# Variants of a Nanobody Directed at an HNH Endonuclease

Target, an HNH endonuclease: MELPVNYNDTPFSERRAVREEYARIQEGKCSHCGAQLDGAPTAEILSKRINTRLFPENFFKWPVHLHHDHDTGMTIGAVHSTCNAVLWQYHGE

Starting nanobody binder, numbered sequentially along the chain: QVQLQESGGGLVQPGGSLRLSCAASGYSIKFFLMNWVRQAPGEGREWVSGIKVVIVKTYYADSVKGRFTIARDNVKNTLYLLMDSLKSDDTAVYYCARSFGGLISRRKYDYWGQGTQVTVSS

This is the structural model for those sequences.
């Protein structure tokens, strides 16, 4: 599979395969915090306050997100849902 | 099997320029946050610059902003640091390092090179 892809041009049915390929490349680790994707983010990430108006409960329904660049739409990596919210809220990413 | 090898260091006069290279093997730098970190004699390691290679998003320490440029060549799997307007305070061993995440200060680096010496003296 050739990566990156444009997230906005990727059908929902294909997003799982893209996310899994990033997870494989990343050796099972979150591309943001480095902790295992199938476990919790680092304590540093968990200590961050999240604005629930920006990130309502359904944002966290799935524990692993396909992170992408907001300007270009290009995929970056697989991250914890909490790490995705932290990236957006604190860093505009 | 991951290896990072720095080169391009040397002796330069204040105001001079250098280009450091970091050849990576065993993985594609495209998918990682790649960094330059330096260590002056008797001091701790100081993060200098980083790049999220896949989207070409660059980050710089305040001390080098406007003077240093981080770049990459995905075909050669190589990271670069272009250093202009060098000062004596830039004297250090420069390492390239792989990490995860978009925040770069104090991140744990899982692979390092052996370093290349940069000396800025009149």
């Amino acid at each position: 599979m050739e990566l990156p892809v444009n997230y906005n041009d990727t059908p929902f049915s294909e997003r799982r395969a893209v996310r899994e390929e990033y997870a494989r490349i990343q050796e099972g680790k979150c591309s943001h915090c480095g902790a295992q994707l199938d476990g919790a983010p680092t304590a540093e990430i968990l200590s961050k306050r999240i604005n629930t108006r920006l990130f309502p409960e359904n944002f966290f329904k799935w524990p692993v997100h396909l992170h992408h660049d907001h300007d270009t739409g290009m995929t970056i990596g697989a991250v914890h849902s909490t790490c995705n919210a932290v990236l957006w809220q604190y860093h505009g990413e | 099997q991951v290896q990072l090898q720095e080169s391009g260091g040397g002796l330069v006069q204040p105001g001079g320029s250098l280009r450091l290279s970091c050849a990576a093997s065993g993985y594609s730098i495209k998918f990682f946050l790649m960094n330059w970190v330096r260590q002056a004699p008797g001091e701790g390691r100081e993060w200098v610059s980083g790049i999220k290679v896949v989207i070409v998003k660059t980050y710089y320490a305040d001390s080098v902003k406007g003077r240093f440029t981080i770049a990459r060549d995905n075909v050669k799997n190589t990271l670069y640091l272009l250093m202009d307007s060098l000062k004596s305070d830039d004297t250090a061993v420069y390492y390239c390092a792989r990490s995860f995440g978009g925040l770069i200060s104090r991140r744990k680096y899982d692979y390092w090179g052996q370093g290349t010496q940069v000396t800025v003296s009149s």

All structures and outcomes here were computed by prediction, and none was measured in an assay.

## Phe31Met

Phe31, in the binder's CDR1, lay against target Leu3, Tyr22 and Ile25. The edit Phe31Met was predicted to disfavor binding, and the starting design remained the incumbent. The variant could not be placed reliably on the target. Methionine is hydrophobic too, so this patch probably needed the breadth or rigidity of the ring.

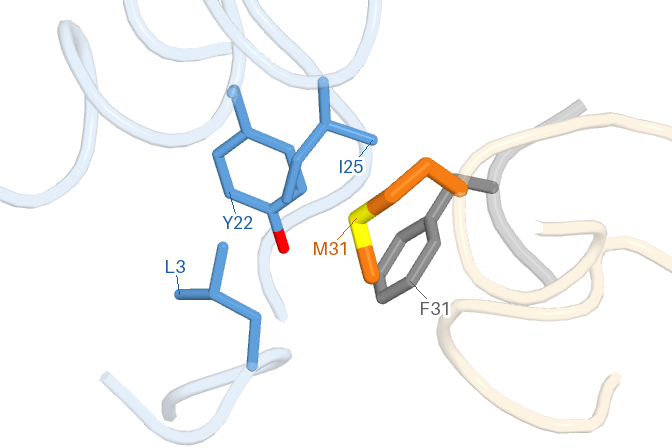
Phe31Met with target Leu3, Tyr22 and Ile25, showing the old side chain in gray, the new in orange and the target residues in blue. Here and below, any dashes link polar atoms that lie close in one sampled model; the discussion ignores those that don't recur across predictions.

## Arg98Glu

Arg98 in CDR3 formed a salt bridge with target Glu27. All told, the Arg98Glu variant was predicted to bind more weakly than the incumbent. Its binding geometry was uncertain, but reversing the charge would plausibly turn attraction to Glu27 into repulsion.

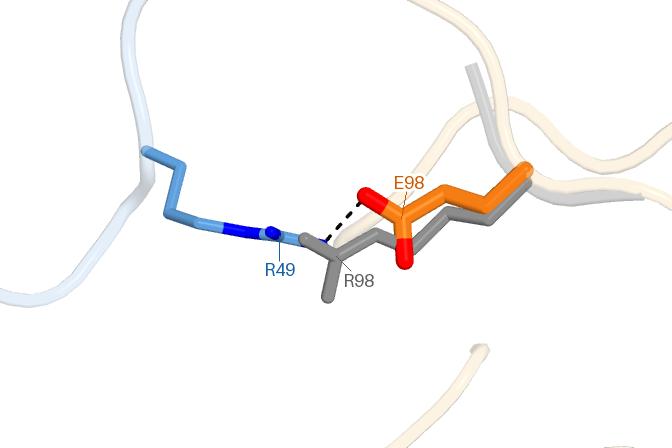
Arg98Glu with target Arg49, the old binder superimposed on the new pose.

## Lys52His

Lys52 in CDR2 made a salt bridge with target Glu93. Following Lys52His, the binder was expected to bind more weakly. No dependable complex emerged. Histidine is shorter than lysine and mostly uncharged at neutral pH, which may have made it a poor partner for the carboxylate.

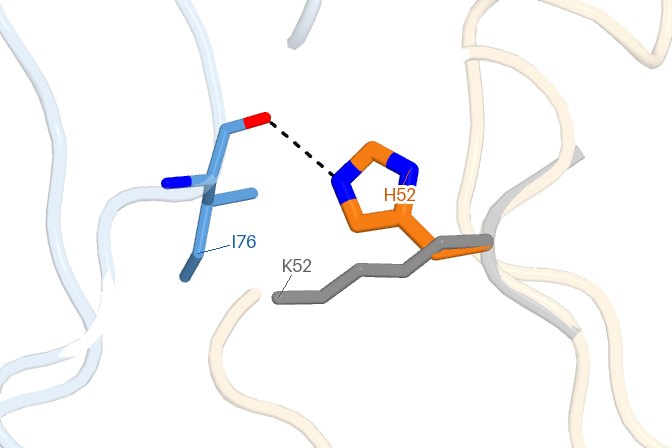
Lys52His with target Ile76, the old binder superimposed on the new pose.

## Phe31Val/Phe32Trp/Lys52Tyr

Binder Phe31 covered target Leu3, Tyr22 and Ile25, its neighbor Phe32 grazed Ile25, and Lys52 paired with Glu93. Between Phe31Val/Phe32Trp/Lys52Tyr and the incumbent, the predicted advantage went to the incumbent. The new contacts could not be assigned. Losing both the ring at 31 and the charge at 52 was a likely burden, although the effect of each edit could not be separated.

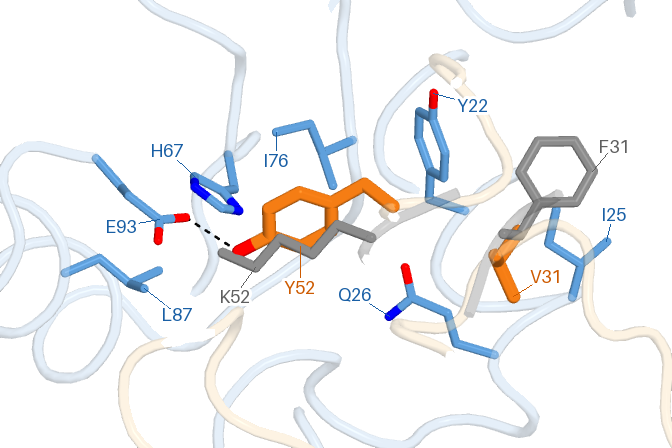
Phe31Val and Lys52Tyr amid target residues including Tyr22, Ile25, Ile76 and Glu93.

## Val54Phe/Lys57Gln/Tyr59Lys

In CDR2, Val54 rested against target Pro4 and Ile76, Lys57 had no lasting partner, and Tyr59 brushed target Glu93. The binder bearing Val54Phe/Lys57Gln/Tyr59Lys was predicted to engage the target less tightly than the incumbent. Its placement was unreliable. Phenylalanine may have been too bulky for the valine's site, but the other edits could also have been responsible.

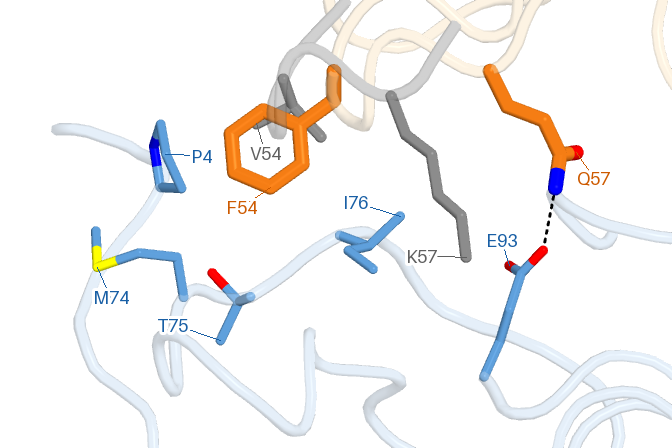
Val54Phe and Lys57Gln with target Pro4, Met74, Thr75, Ile76 and Glu93.

## Phe100Trp/Gly101Leu/Ser105Gly

In CDR3, Phe100 lay across a target loop at Lys29, Ser31 and Gly34. Gly101 shared a backbone hydrogen bond with target Ser31, while Ser105 made no persistent contact. After Phe100Trp/Gly101Leu/Ser105Gly, the modelled interface was far more stable, and this variant became the incumbent.

Trp100 kept the old ring's contacts and also reached target Gln26. Leu101 preserved the backbone bond and added packing against Ser31, and Gly105 remained without a partner. Elsewhere, binder Gly102 gained a backbone hydrogen bond with target His32, Arg106 formed a salt bridge with target Glu44, and Asp110 came close to the like-charged target Glu27. Larger side chains and a more flexible position 105 may together have seated CDR3 better, but no single edit could be credited.

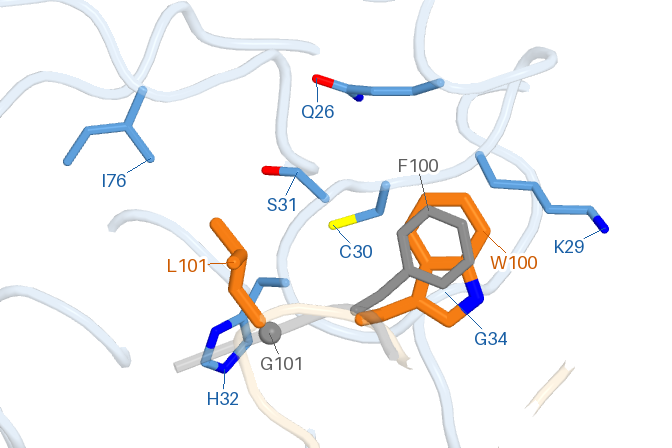
Phe100Trp and Gly101Leu amid target residues including Gln26, Lys29, Ser31, His32 and Gly34.

## Phe31Leu

In the new incumbent, Phe31 still met target Leu3, Tyr22 and Ile25. Phe31Leu was predicted to disfavor binding strongly. The variant had no trustworthy bound arrangement. Leucine, like methionine, supplies a nonpolar surface without a flat aromatic face, strengthening the inference that shape mattered here.

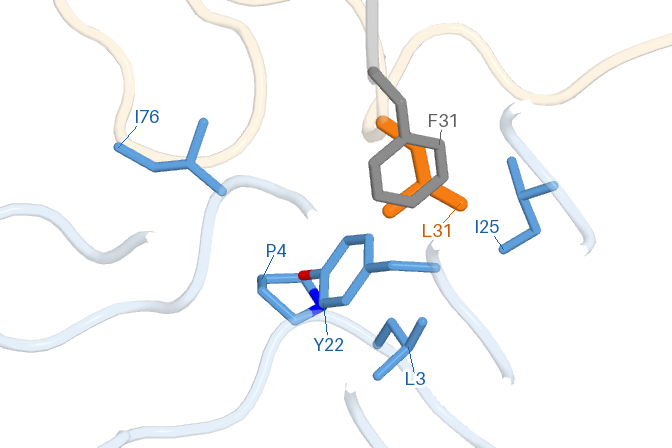
Phe31Leu with target Leu3, Pro4, Tyr22, Ile25 and Ile76.

## Ile55Met

Ile55 in CDR2 touched target Asp69 and Ile76. On balance, the Ile55Met variant was predicted to bind more strongly, and it became the incumbent. Met55 retained only the contact with Ile76. Binder Lys30 also lost its packing against target Pro4, and Val54 its packing against Ile76. An unbranched, flexible chain may have fitted more easily, but the contacts did not explain the gain.

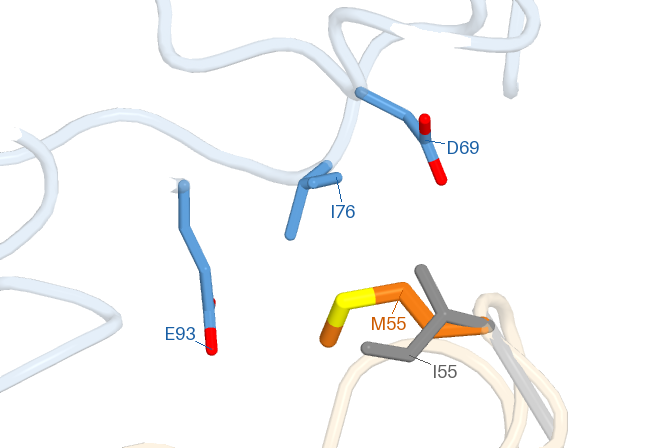
Ile55Met with target Asp69, Ile76 and Glu93.

## Arg98Ser/Trp100Gln/Leu101Asn

Binder Arg98 paired with target Glu27, Trp100 spanned target Gln26, Lys29, Ser31, Cys33 and Gly34, and Leu101 held Ser31 through packing and a backbone bond. Following Arg98Ser/Trp100Gln/Leu101Asn, predicted binding was much weaker than the incumbent's. The complex was too uncertain to interpret. These neutral, polar replacements removed a charge and much nonpolar surface at once, probably undermining the hold of CDR3.

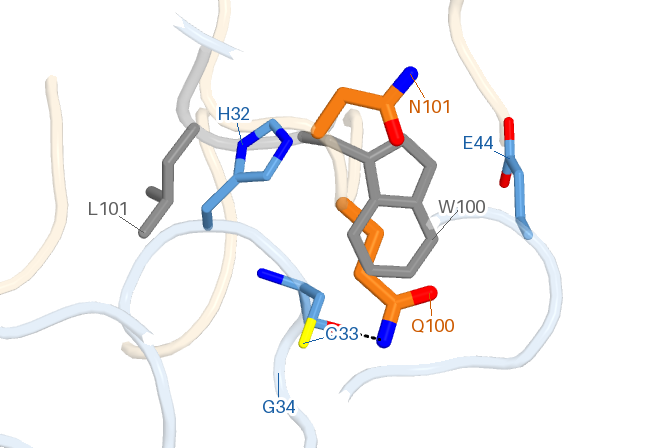
Trp100Gln and Leu101Asn with target His32, Cys33, Gly34 and Glu44, the old binder superimposed on the new pose.

## Lys30Gly/Trp100Phe/Arg106Trp

Lys30 in CDR1 hydrogen-bonded to the backbone of target Leu3. In CDR3, Trp100 covered target Gln26 and the adjoining loop, and Arg106 paired with target Glu44. The binder bearing Lys30Gly/Trp100Phe/Arg106Trp was expected to engage the target far less tightly than the incumbent.

Gly30 made no lasting contact, Phe100 no longer reached Gln26 or Cys33, and Trp106 lay against Glu44 without a salt bridge. Reduced ring coverage and the lost charge pair were both plausible causes, although neither was isolated.

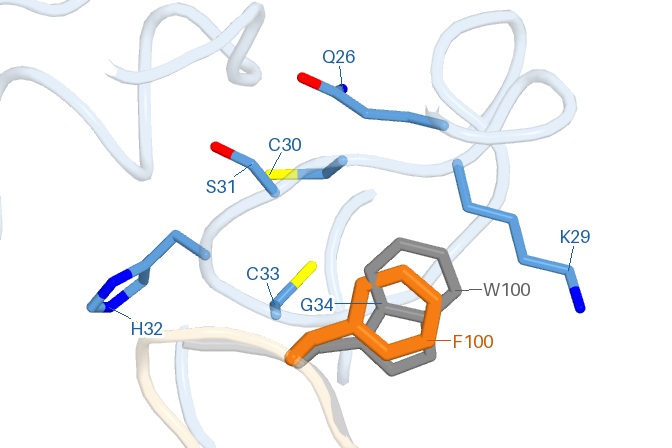
Trp100Phe with target Gln26 and the loop from Lys29 to Gly34.

## Val54Ile

Binder Val54 now leaned only on target Pro4. After Val54Ile, the interface was predicted to be more stable, and the variant became the incumbent. Ile54 packed against target Ile76 instead. Isoleucine keeps valine's branching and adds a carbon, a modest extension that probably suited the distance to this hydrophobic side chain.

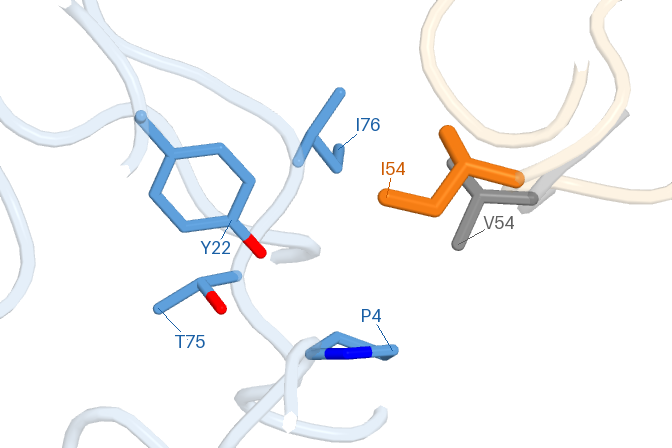
Val54Ile with target Pro4, Tyr22, Thr75 and Ile76.

## Gly102Val

Gly102 in CDR3 was hydrogen-bonded, backbone to backbone, with target His32. Gly102Val strongly disfavored binding in the prediction. Val102 pressed against His32, but the hydrogen bond disappeared. Binder Asp110 also left the vicinity of target Glu27, and any relief of repulsion failed to compensate. The backbone bond probably required a close approach or conformation that glycine permitted.

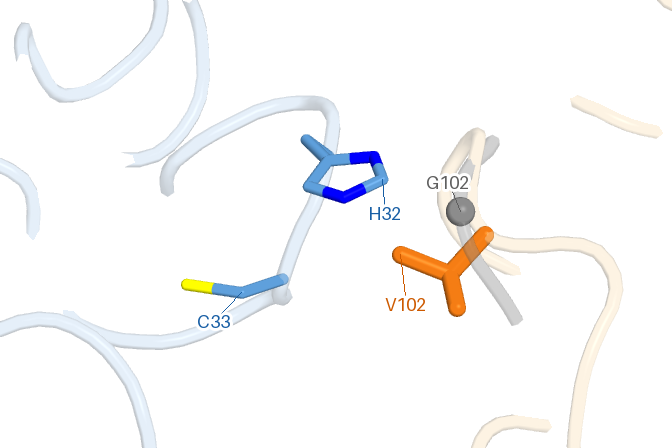
Gly102Val with target His32 and Cys33.

## Lys52Leu/Trp100Phe/Leu101Gly

By this stage binder Lys52 only skimmed target Glu93. Trp100 covered target Gln26, Lys29, Ser31 and Gly34, and Leu101 both touched and hydrogen-bonded to Ser31. Set against Lys52Leu/Trp100Phe/Leu101Gly, the incumbent held a large predicted advantage.

Leu52 had no regular partner, Phe100 lost Gln26, and Gly101 gave up Ser31 for a faint contact with target His32. Salt bridges appeared from binder Lys57 to target Glu93 and from binder Asp110 to target Lys29, although Arg98 also approached that like-charged lysine. The new charge pairs apparently could not offset a poorer fit along the target loop.

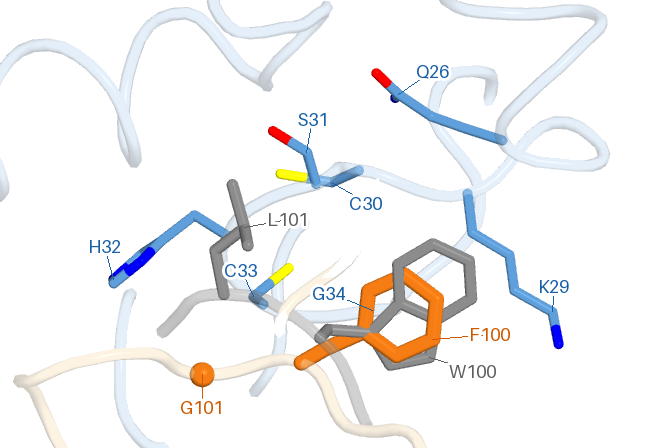
Trp100Phe and Leu101Gly with target Gln26 and the loop from Lys29 to Gly34.

## Phe32Trp/Ile54Thr/Gly102Ser

Binder Phe32 lightly touched target Ile25, Ile54 rested on Ile76, and Gly102 bonded to the backbone of His32. Overall, the Phe32Trp/Ile54Thr/Gly102Ser variant was predicted to bind much more weakly than the incumbent. No reliable geometry was obtained. A polar group beside Ile76 or a side chain at 102 could each have been costly, and the part played by Trp32 remained unknown.

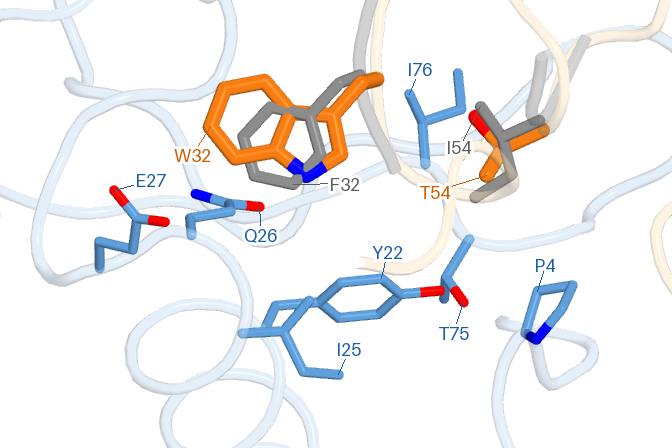
Ile54Thr and Phe32Trp amid target residues including Pro4, Tyr22, Ile25 and Ile76.

## Lys52Tyr/Ile54Val/Trp100Phe

Binder Lys52 had marginal contact with target Glu93, Ile54 met Ile76, and Trp100 lay over Gln26 and the adjoining loop. Following Lys52Tyr/Ile54Val/Trp100Phe, the binder was expected to bind far more weakly. Its position on the target was unresolved. The variant undid the favorable edit at 54 and shrank the ring at 100, so poorer packing was plausible, though Tyr52 may also have contributed.

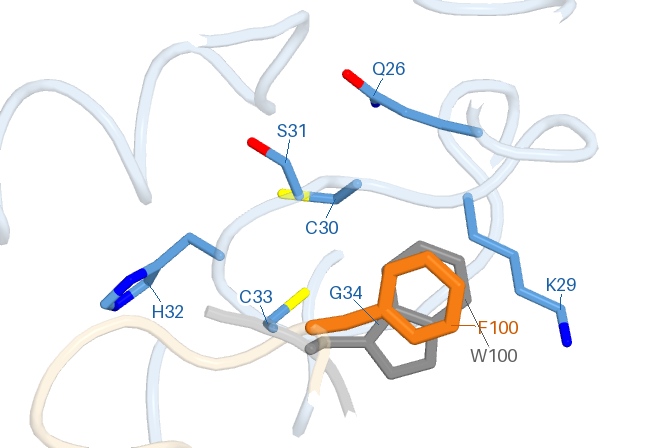
Trp100Phe with target Gln26 and residues Lys29 through Gly34.

## Lys30Leu

Binder Lys30 donated a hydrogen bond to the backbone of target Leu3. Lys30Leu and the incumbent were roughly tied in predicted binding, and the incumbent was retained. Leu30 made only glancing contact with target Leu3 and Pro4. The hydrogen bond therefore seemed to contribute little, perhaps because water could satisfy the same groups.

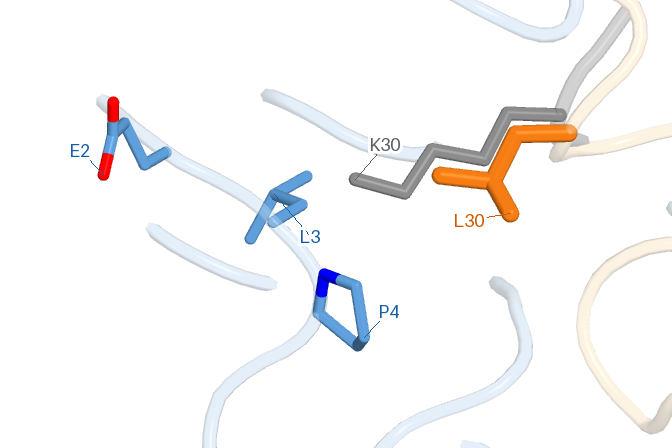
Lys30Leu with target Glu2, Leu3 and Pro4.

## Gly102Tyr

Binder Gly102 still shared its backbone hydrogen bond with target His32. The binder bearing Gly102Tyr was predicted to engage the target much less tightly than the incumbent. Tyr102 lay against target Glu93, and the bond to His32 was gone. Binder Leu101 lost both its backbone bond and its packing with target Ser31, while Asp110 was no longer near target Glu27. As with valine, there seemed to be no room for a side chain, and here the disruption extended to the neighboring residue.

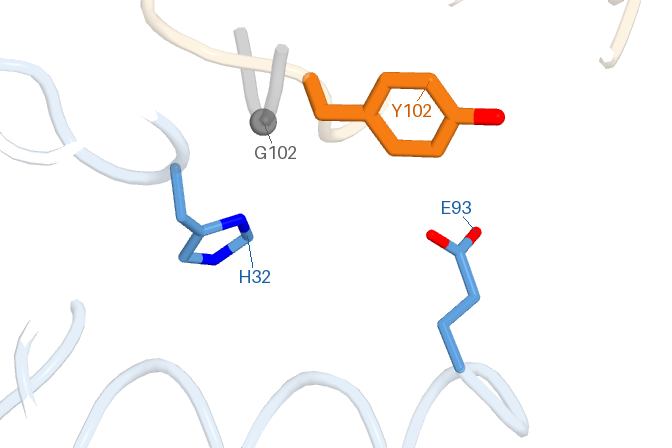
Gly102Tyr with target His32 and Glu93.

## The resulting design and the target's preferences

The best design overall carried Val54Ile/Ile55Met/Phe100Trp/Gly101Leu/Ser105Gly. It ranked far above the starting design in predicted binding, and its interface was modelled with confidence.

Final sequence: QVQLQESGGGLVQPGGSLRLSCAASGYSIKFFLMNWVRQAPGEGREWVSGIKVIMVKTYYADSVKGRFTIARDNVKNTLYLLMDSLKSDDTAVYYCARSWLGLIGRRKYDYWGQGTQVTVSS

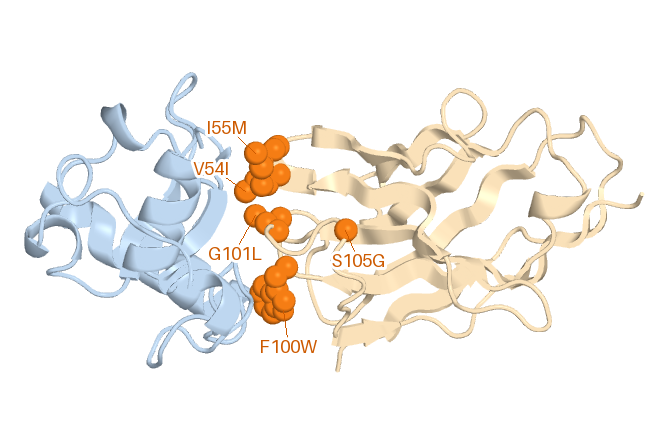
The whole final complex, with the target in pale blue, the binder in pale orange and the side chains that differ from the start as orange spheres.

The predictions favored a CDR3 fitted closely to the target loop from Lys29 to Gly34. The preferred combination was a broad tryptophan at 100 reaching target Gln26, leucine at 101 against Ser31, and glycine at 102, with backbone hydrogen bonds to Ser31 and His32. Of these positions, only 102 was tested alone. Arginines at 98 and 106 complemented target Glu27 and Glu44, with the more direct evidence for 98.

Outside CDR3, the predictions favored an aromatic phenylalanine at 31 over target Leu3, Tyr22 and Ile25, and medium-sized hydrophobic residues, isoleucine at 54 and methionine at 55, against target Ile76. Lysine was preferred at 52 in the starting design, although its contact with target Glu93 later faded. Position 30 tolerated leucine.

The changes to avoid, by these predictions, were an aliphatic residue at 31, a negative charge at 98 and the replacement of glycine at 102. Every variant that replaced Trp100 with a smaller residue also fared much worse, though always in company with other edits.